User: The target is the molybdopterin synthase catalytic subunit from Pseudomonadota.

Target sequence: MRILTTALDPAALTAELVNDRAHSQGALVTFVGMVRDLTNNPVTAMQLEHYPGMTEKSLTAIIGRARARWPLGQVLIAHRVGMLHPGEPIVFVGVTGSHRREAFAACEFLMDYLKTEAPFWKKEFTPEGERWVEAKQSDDEAAKRWRAARQQQQ

Starting minibinder: SEREERIERQLEIFEDFLEDIEDPEREKENLERIASKTGTGEEMREFLKKAEPIFEKFIERRRRQQ

A model of the two together, with the target as the first chain:
């Protein structure tokens, strides 16, 4: 995992996963989160803060939990901190594995836990001022699915 | 609440992180720098408010063992 103060390069990060000389793998899943660049979005800039050291330990622990659940090949999380603007990549998650189902599930798991457990705090800037963004209930609910052994289909 | 559960999990990670630090005085400076940010969000403030006494107990324990 990596915490970066400079721009993410998702293409280069994807190439690292493909070229790692790891044995042949059946699937590669990537996710790139970006600062929303929507016409009606008032946000002009975003500042991402984190807790150095703790953030890295948190991401490492989240990766370890994913590896305990699925047989995975390579796992890469790269997260930007500092000042970002609309359209800029915030986070890259890359997962390889033998089958697409596990790679998709692990990628979703990593994002859901990262959004709720990693100590990232976001300040948004608008023409009217700035504000710290609070966690969303939908993010909590997504992460909760992974913890609960609920029998939804039964 | 879900917010309280989230902060509790972060505090557990914080405790594990404290056991790995090599320089407690540098970490004290880092915590103070993070806590001094004006206009911190409510969740960030709540995490820091609960993290500070955990850190102080850790520092006291560490100094007593030296």
């Amino acid at each position: 995992m990596r915490i970066l103060t400079t721009a993410l390069d998702p293409a280069a990060l994807t190439a690292e996963l493909v070229n790692d000389r790891a044995h042949s793998q059946g699937a590669l899943v990537t996710f790139v989160g970006m600062v929303r660049d929507l016409t009606n979005n008032p946000v002009t800039a975003m500042q991402l803060e984190h807790y150095p050291g703790m953030t890295e330990k948190s991401l490492t622990a989240i990766i370890g939990r994913a590896r305990a659940r699925w047989p995975l090949g390579q796992v890469l999380i790269a997260h930007r901190v500092g000042m970002l603007h609309p359209g800029e990549p915030i986070v890259f998650v890359g997962v390889t594995g033998s089958h697409r189902r596990e790679a998709f599930a692990a990628c979703e798991f990593l994002m859901d836990y990262l959004k709720t457990e990693a100590p990232f705090w976001k300040k948004e800037f608008t023409p009217e001022g700035e504000r710290w963004v609070e966690a969303k209930q939908s993010d909590d609910e997504a992460a909760k699915r992974w913890r609960a052994a609920r029998q939804q289909q039964q | 609440s879900e917010r309280e559960e989230r902060i509790e999990r972060q505090l557990e990670i914080f405790e594990d992180f404290l056991e790995d630090i090599e320089d407690p005085e540098r970490e004290k400076e880092n915590l103070e720098r993070i806590a001094s940010k004006t206009g911190t969000g409510e969740e960030m403030r709540e995490f820091l408010k609960k993290a500070e006494p955990i850190f102080e107990k850790f520092i006291e324990r560490r100094r007593r063992q030296q």

Advisor: All structures and binding effects here are computational predictions, with no experimental measurements behind them.

User: Step 1 changes the binder's D to W at position 20 and G to V at position 41. What happens?

Advisor: The modelled interaction gets much weaker, and no reliable binding arrangement emerges. In the starting design, D20 in helix 1 forms a salt bridge with the target's K57, which tryptophan cannot do. Valine may also strain the loop where flexible G41 sits. Either could be responsible, and the starting design remains the baseline.

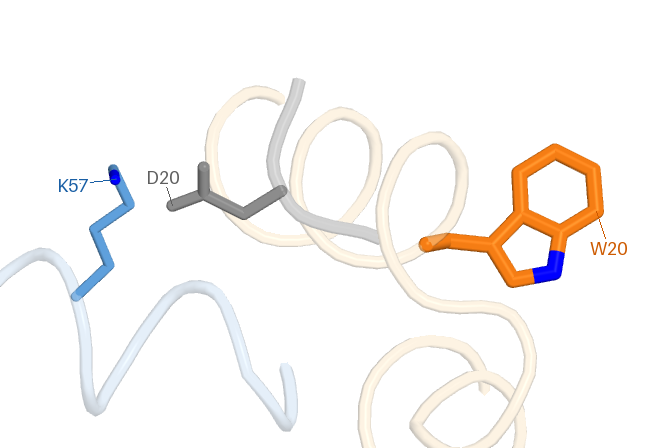
D to W at position 20 near target K57, overlaid on the earlier pose, with the old side chain gray, the new one orange and target residues blue. Each close-up shows one of several predicted models, with close polar atoms joined by dashes; only those that persist from model to model count as bonds in the text.

User: Step 2 combines Q to K at position 10, F to Y at 17, T to A at 38 and E to K at 42.

Advisor: This is a predicted gain, and all four enter the baseline. In helix 1, Y17 keeps phenylalanine's contacts with target Y51, G53 and M54 and adds K57, while position 10's hydrogen bond moves from the target backbone at E117 to T116. K42 gives up a backbone hydrogen bond to target E134 but removes a negative charge near it, and A38 only grazes the target. The credit cannot be divided.

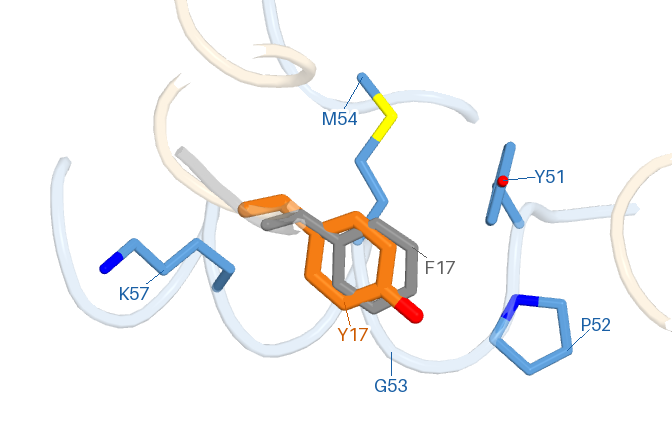
F to Y at position 17, with target Y51, G53, M54 and K57.

User: What about step 3, with R to H at position 9, Y to W at 17, T to I at 40 and E to Q at 43?

Advisor: The predicted loss is large. Binder W17 and Q43 add hydrogen bonds to target G53 and E134, and I40 stays peripheral. However, H9 in helix 1 has only a hydrogen bond to target E117 where arginine has a salt bridge. Losing that charge pair may outweigh the additions.

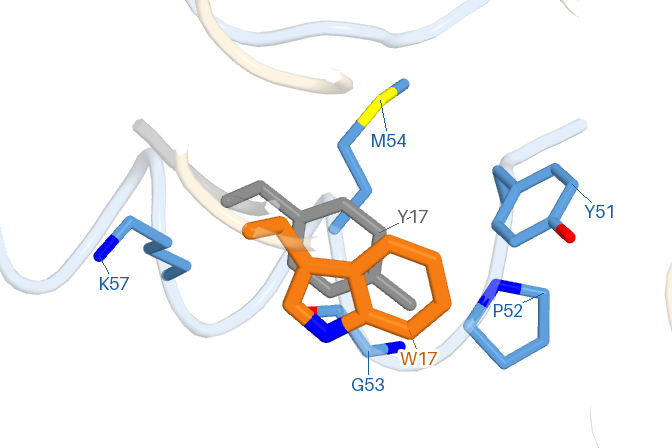
Y to W at position 17, with target Y51, G53, M54 and K57.

User: Step 4 tries E to D at position 27 and E to H at 43.

Advisor: The pair is predicted to impair binding. D27 in helix 2 still hydrogen-bonds to target Y51, and H43 in helix 3 trades an unfavorable charge near target E134 for contact with W121. Neither looks harmful locally, though binder R6, K10 and Y17 each lose a contact.

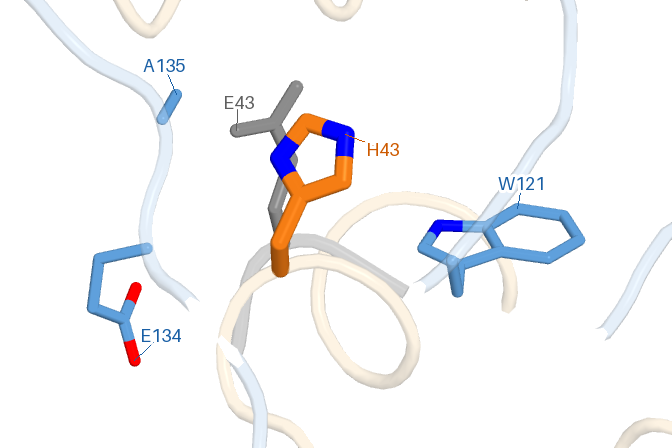
E to H at position 43, with target W121, E134 and A135.

User: In step 5, it is E to I at position 2, F to N at 14, L to K at 31 and G to S at 41.

Advisor: This variant is far less likely to bind, by the model, which finds no convincing placement for it. In the baseline, binder F14 and L31 rest against target Y51, and E2 pairs with target K144. Making two hydrophobic contacts polar while removing a salt bridge is a plausible cause, though the loop change could contribute.

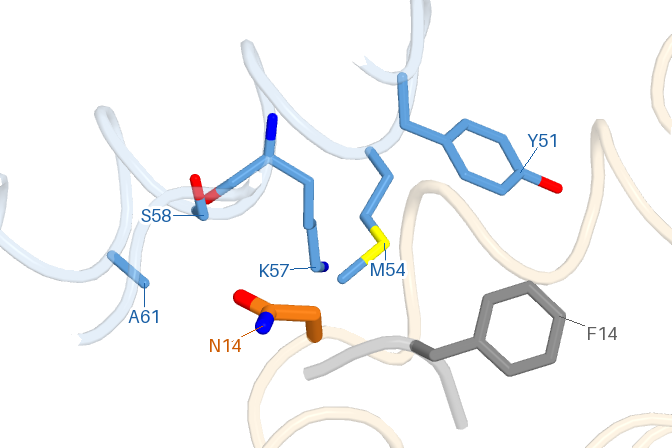
F to N at position 14, overlaid on the earlier pose, near target Y51 and M54.

User: How does step 6 fare, with E to R at position 2 and I to W at 34?

Advisor: The modelled interaction gets weaker. R2, at the start of helix 1, pairs with target E141 but now faces the like charge of K144. W34 in helix 2 spreads beyond target Y51 and P52 to E49 and H50, while binder Y17 loses Y51. The larger ring may disturb its neighbors' packing.

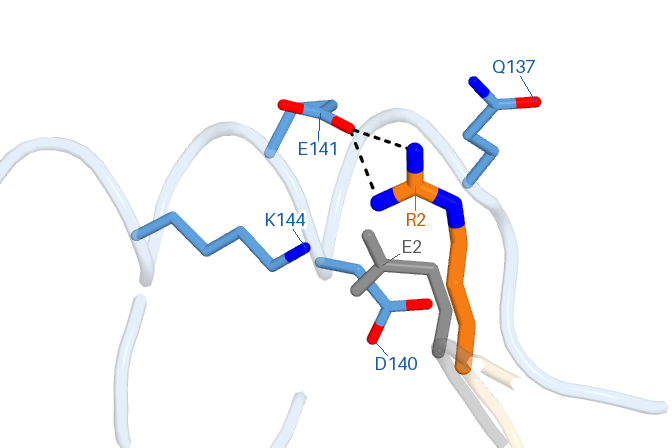
E to R at position 2, with target D140, E141 and K144.

User: Step 7 pairs F to N at position 14 with K to R at 37.

Advisor: Predicted binding is essentially unchanged, so the baseline stays. Binder N14 loses target Y51 but hydrogen-bonds to S58 and the E117 backbone. R37 in helix 2 keeps the salt bridge to target E49 and adds packing against it. These additions may offset the missing ring.

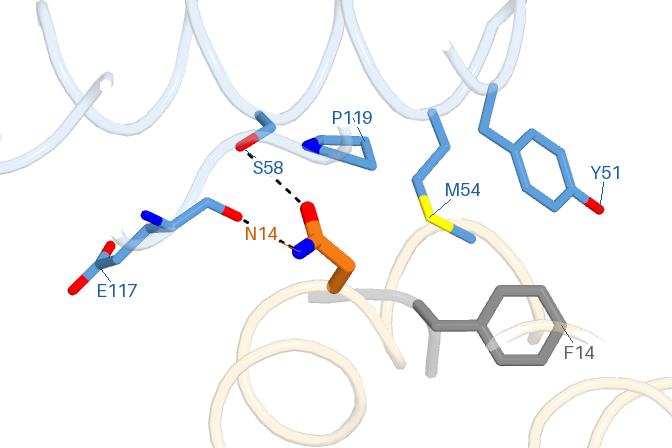
F to N at position 14, with target Y51, M54, S58 and E117.

User: Step 8 is a single substitution, T to D at position 40.

Advisor: It is predicted to improve binding and joins the baseline. Both residues only brush target W132 from the loop before helix 3, so direct contact does not explain the result. Binder M44 now reaches W132, however. Aspartate often stabilizes the start of a helix and may help position this one.

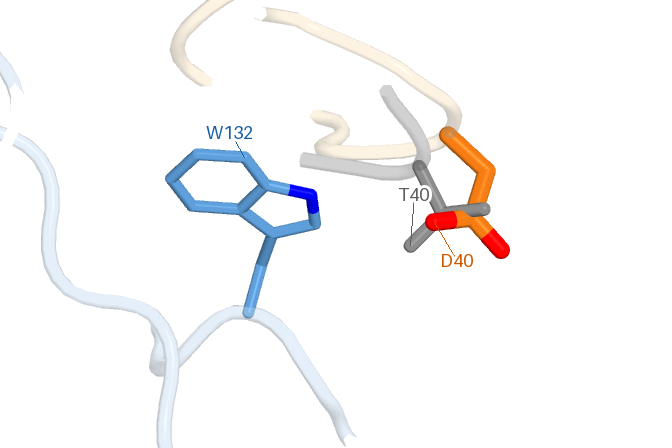
T to D at position 40, with target W132.

User: And step 9, with F to N at position 14 on its own?

Advisor: The result is a predicted loss. Binder N14 keeps target M54 but loses Y51, this time without the hydrogen bonds of step 7. Neighboring I13 also shifts from M54 to target A61 and I62. The phenyl ring seems to supply hydrophobic packing that asparagine cannot reliably make up for.

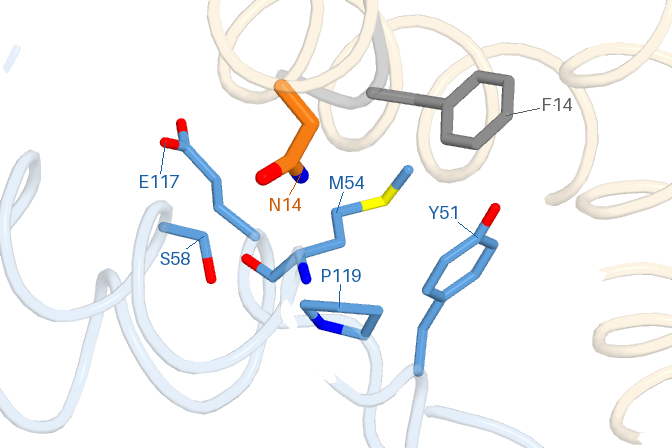
F to N at position 14, with target Y51, M54 and S58.

User: Step 10 brings Y to S at position 17 and K to N at 37.

Advisor: The modelled interaction weakens sharply. Of tyrosine's four target partners, little S17 keeps only M54. Binder N37 makes a backbone hydrogen bond to target W132 but forfeits the E49 salt bridge. A broad packing surface and a charge pair disappear together, and either may matter.

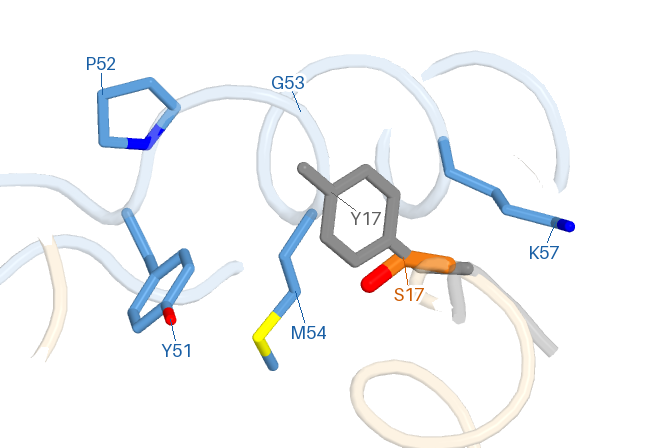
Y to S at position 17, with target Y51, G53, M54 and K57.

User: What follows in step 11 from R to Y at position 6 and R to E at 9?

Advisor: The design is less likely to bind, by the model. The two helix 1 arginines form salt bridges with target D140 and E117, respectively, and both bridges vanish. Y6 still touches the target at T116 and A135, but E9 puts a negative charge near D140. This acidic patch appears to prefer positive partners.

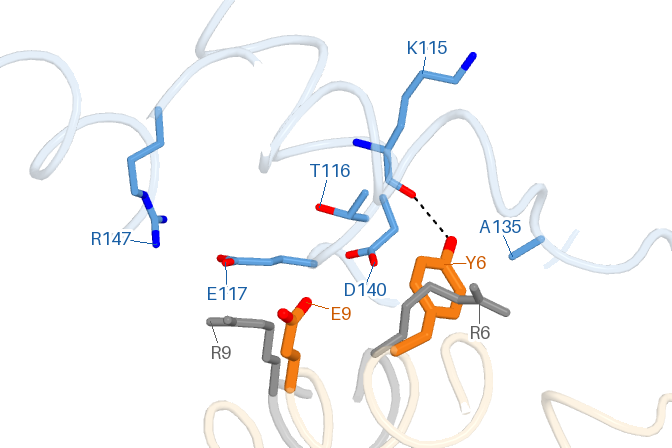
R to Y at position 6 and R to E at 9, with target T116, E117, A135 and D140.

User: Step 12 changes M to R at position 44.

Advisor: That is predicted to impair binding. R44 in helix 3 retains methionine's contacts with target W121 and W132 and even adds a salt bridge to E49. Burying a charge beside those rings may cost more than the bridge returns, and binder Y17 and A38 each lose a contact too.

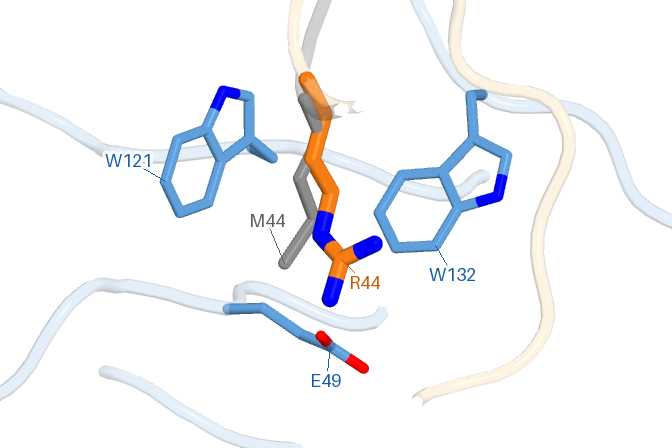
M to R at position 44, with target E49, W121 and W132.

User: Step 13 has R to W at position 9, E to I at 27, M to Q at 44 and F to Y at 47.

Advisor: A large predicted loss follows, and the binder shifts on the target. W9 finds packing around target A61 but loses the E117 salt bridge, and I27 cannot hydrogen-bond to target Y51. In helix 3, Q44 and Y47 nearly leave the interface, giving up target W121. With so much disrupted, no single cause stands out.

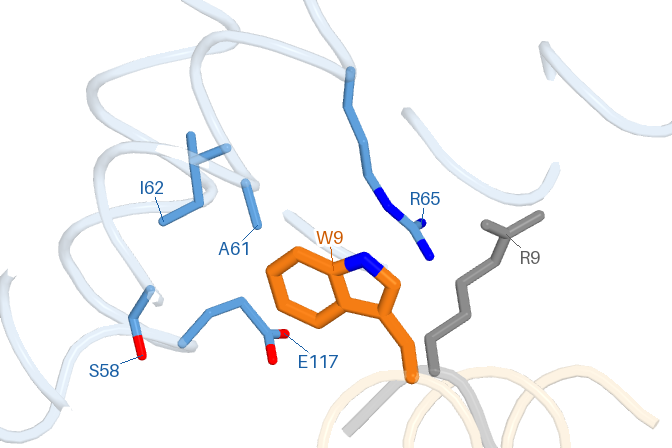
R to W at position 9, with the old binder overlaid on the new pose, near target A61, I62, R65 and E117.

User: For step 14, take K to R at position 37 and E to D at 43.

Advisor: The modelled interaction gets stronger, and both pass into the baseline. R37 holds target E49 as lysine does. The shorter D43 still has a like charge near target E134, yet packs against it and hydrogen-bonds to E134 and the A135 backbone. Binder K42 and M44 gain contacts too, suggesting a closer fit of helix 3, though neither substitution is tested alone.

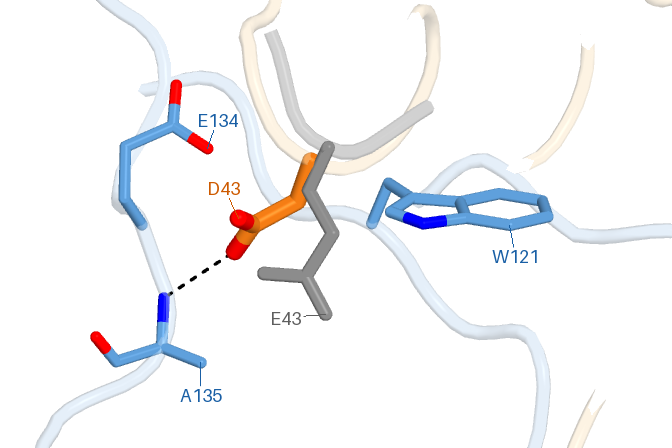
E to D at position 43, with target W121, E134 and A135.

User: What does F to L at position 47 do in step 15?

Advisor: It is predicted to impair binding severely. Binder F47 spans target Y51, M54 and W121, whereas leucine only skims W121. Nearby binder D43 and M44 lose packing as well. Hydrophobicity alone seems insufficient here, and the site probably needs the reach and flat shape of the phenyl ring.

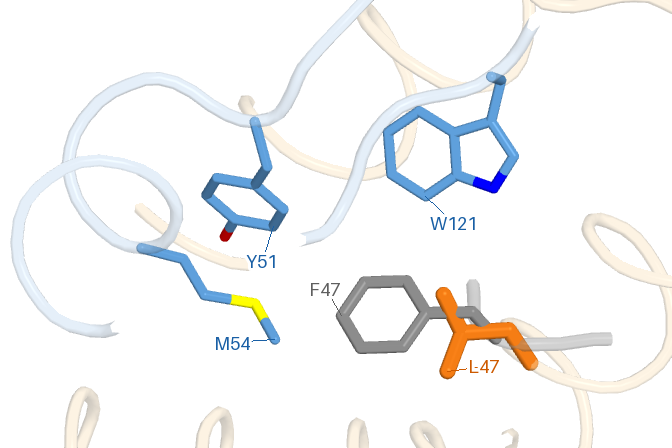
F to L at position 47, with target Y51, M54 and W121.

User: Step 16 makes E to S at position 5, K to S at 10, N to Y at 30 and I to L at 34.

Advisor: The design is much less likely to bind, by the model. Binder S10 is too short to maintain lysine's packing on target E117, and L34 keeps Y51 but loses P52. Positions 5 and 30 go from marginal contact to nothing steady. These modest changes do not fully explain so large a drop.

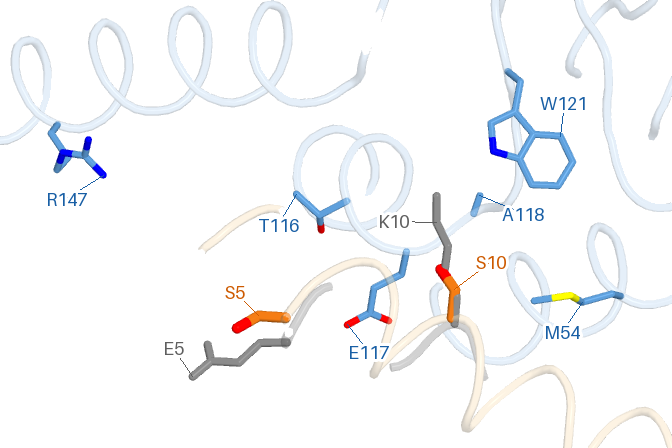
K to S at position 10 and E to S at 5, with target M54, E117 and R147.

User: In step 17, it is R to W at position 9, N to R at 30, D to H at 43 and M to L at 44.

Advisor: The predicted loss is steep. Binder R30 gains a hydrogen bond to the target's P52 backbone, but W9 gives up the E117 salt bridge. H43 loses the hydrogen bonds to target E134 and A135, and L44 keeps only W121, dropping E49 and W132. Helices 1 and 3 probably both lose grip.

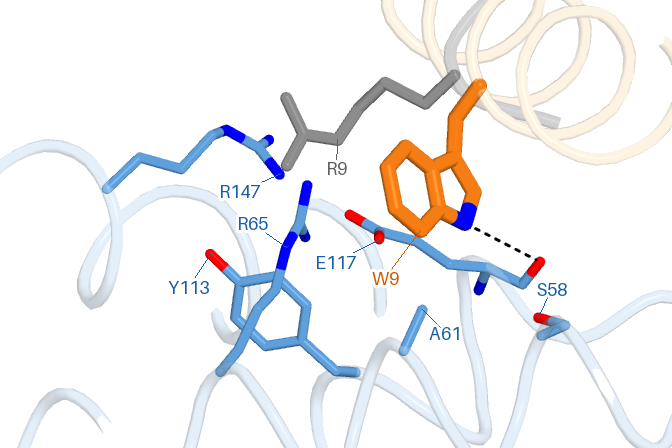
R to W at position 9, with target A61, R65 and E117.

User: Step 18 combines F to N at position 14 with P to G at 24.

Advisor: The modelled interaction gets far weaker. Binder N14 again loses target Y51, despite packing and hydrogen bonding at S58. Position 24 has no lasting target contact either way, but replacing rigid proline with glycine may loosen the start of helix 2 and compound the loss.

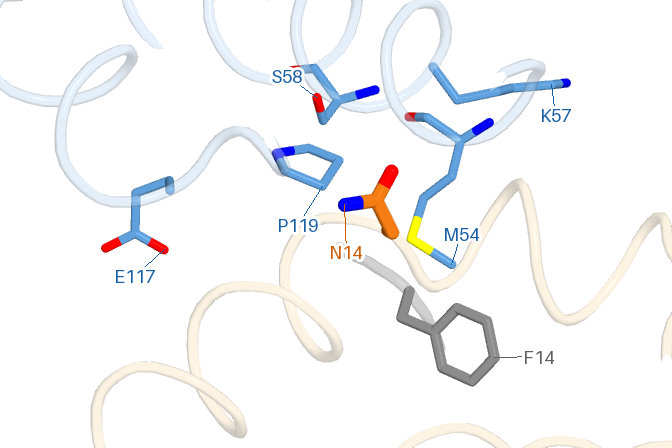
F to N at position 14, with the old binder overlaid on the new pose, near target M54 and S58.

User: Step 19 tries E to D at position 27 and I to L at 34.

Advisor: Predicted binding stays about level, and the baseline is kept. Binder D27 preserves both the hydrogen bond and the packing with target Y51, while L34 keeps Y51 and loses P52. These conservative substitutions seem tolerable together, hinting that others drive the losses in steps 4 and 16.

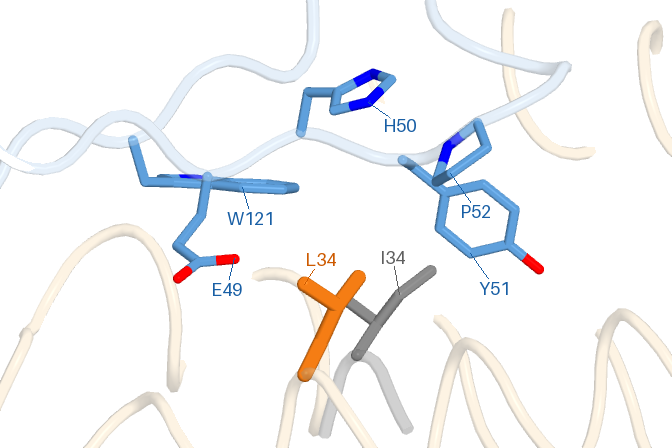
I to L at position 34, with target Y51 and P52.

User: Which design is best overall, and what does this target want?

Advisor: The best is the step 14 design, a large predicted gain over the start, with a confidently modelled interface. It carries K10, Y17, R37, A38, D40, K42 and D43.

Final sequence: SEREERIERKLEIFEDYLEDIEDPEREKENLERIASRAGDGKDMREFLKKAEPIFEKFIERRRRQQ

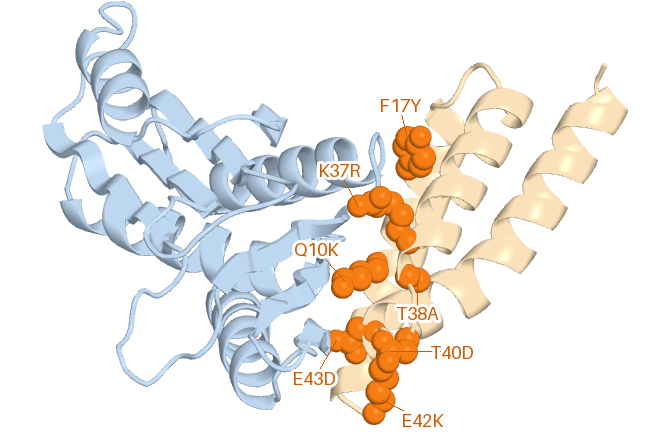
The final complex, with the target pale blue, the binder pale orange and side chains that differ from the start as orange spheres.

The predictions favor a hydrophobic center over target Y51, M54 and W121. The binder covers it with aromatic rings at 14, 17 and 47, supported by I13, L31, I34 and M44. Single substitutions make the clearest case for keeping F47, F14 and M44.

Around that center, they favor binder R6, R9, D20 and R37 opposite target D140, E117, K57 and E49, respectively, and an acidic residue at 27 to hydrogen-bond with Y51. Near target W132, E134 and A135, short aspartates at binder positions 40 and 43 do well. Much of this evidence comes from combined substitutions and is less certain.

The predictions argue against shrinking the central rings, putting a charge at 44, removing the helix 1 arginines, or adding bulk and hydrogen bonds at the expense of existing packing and salt bridges.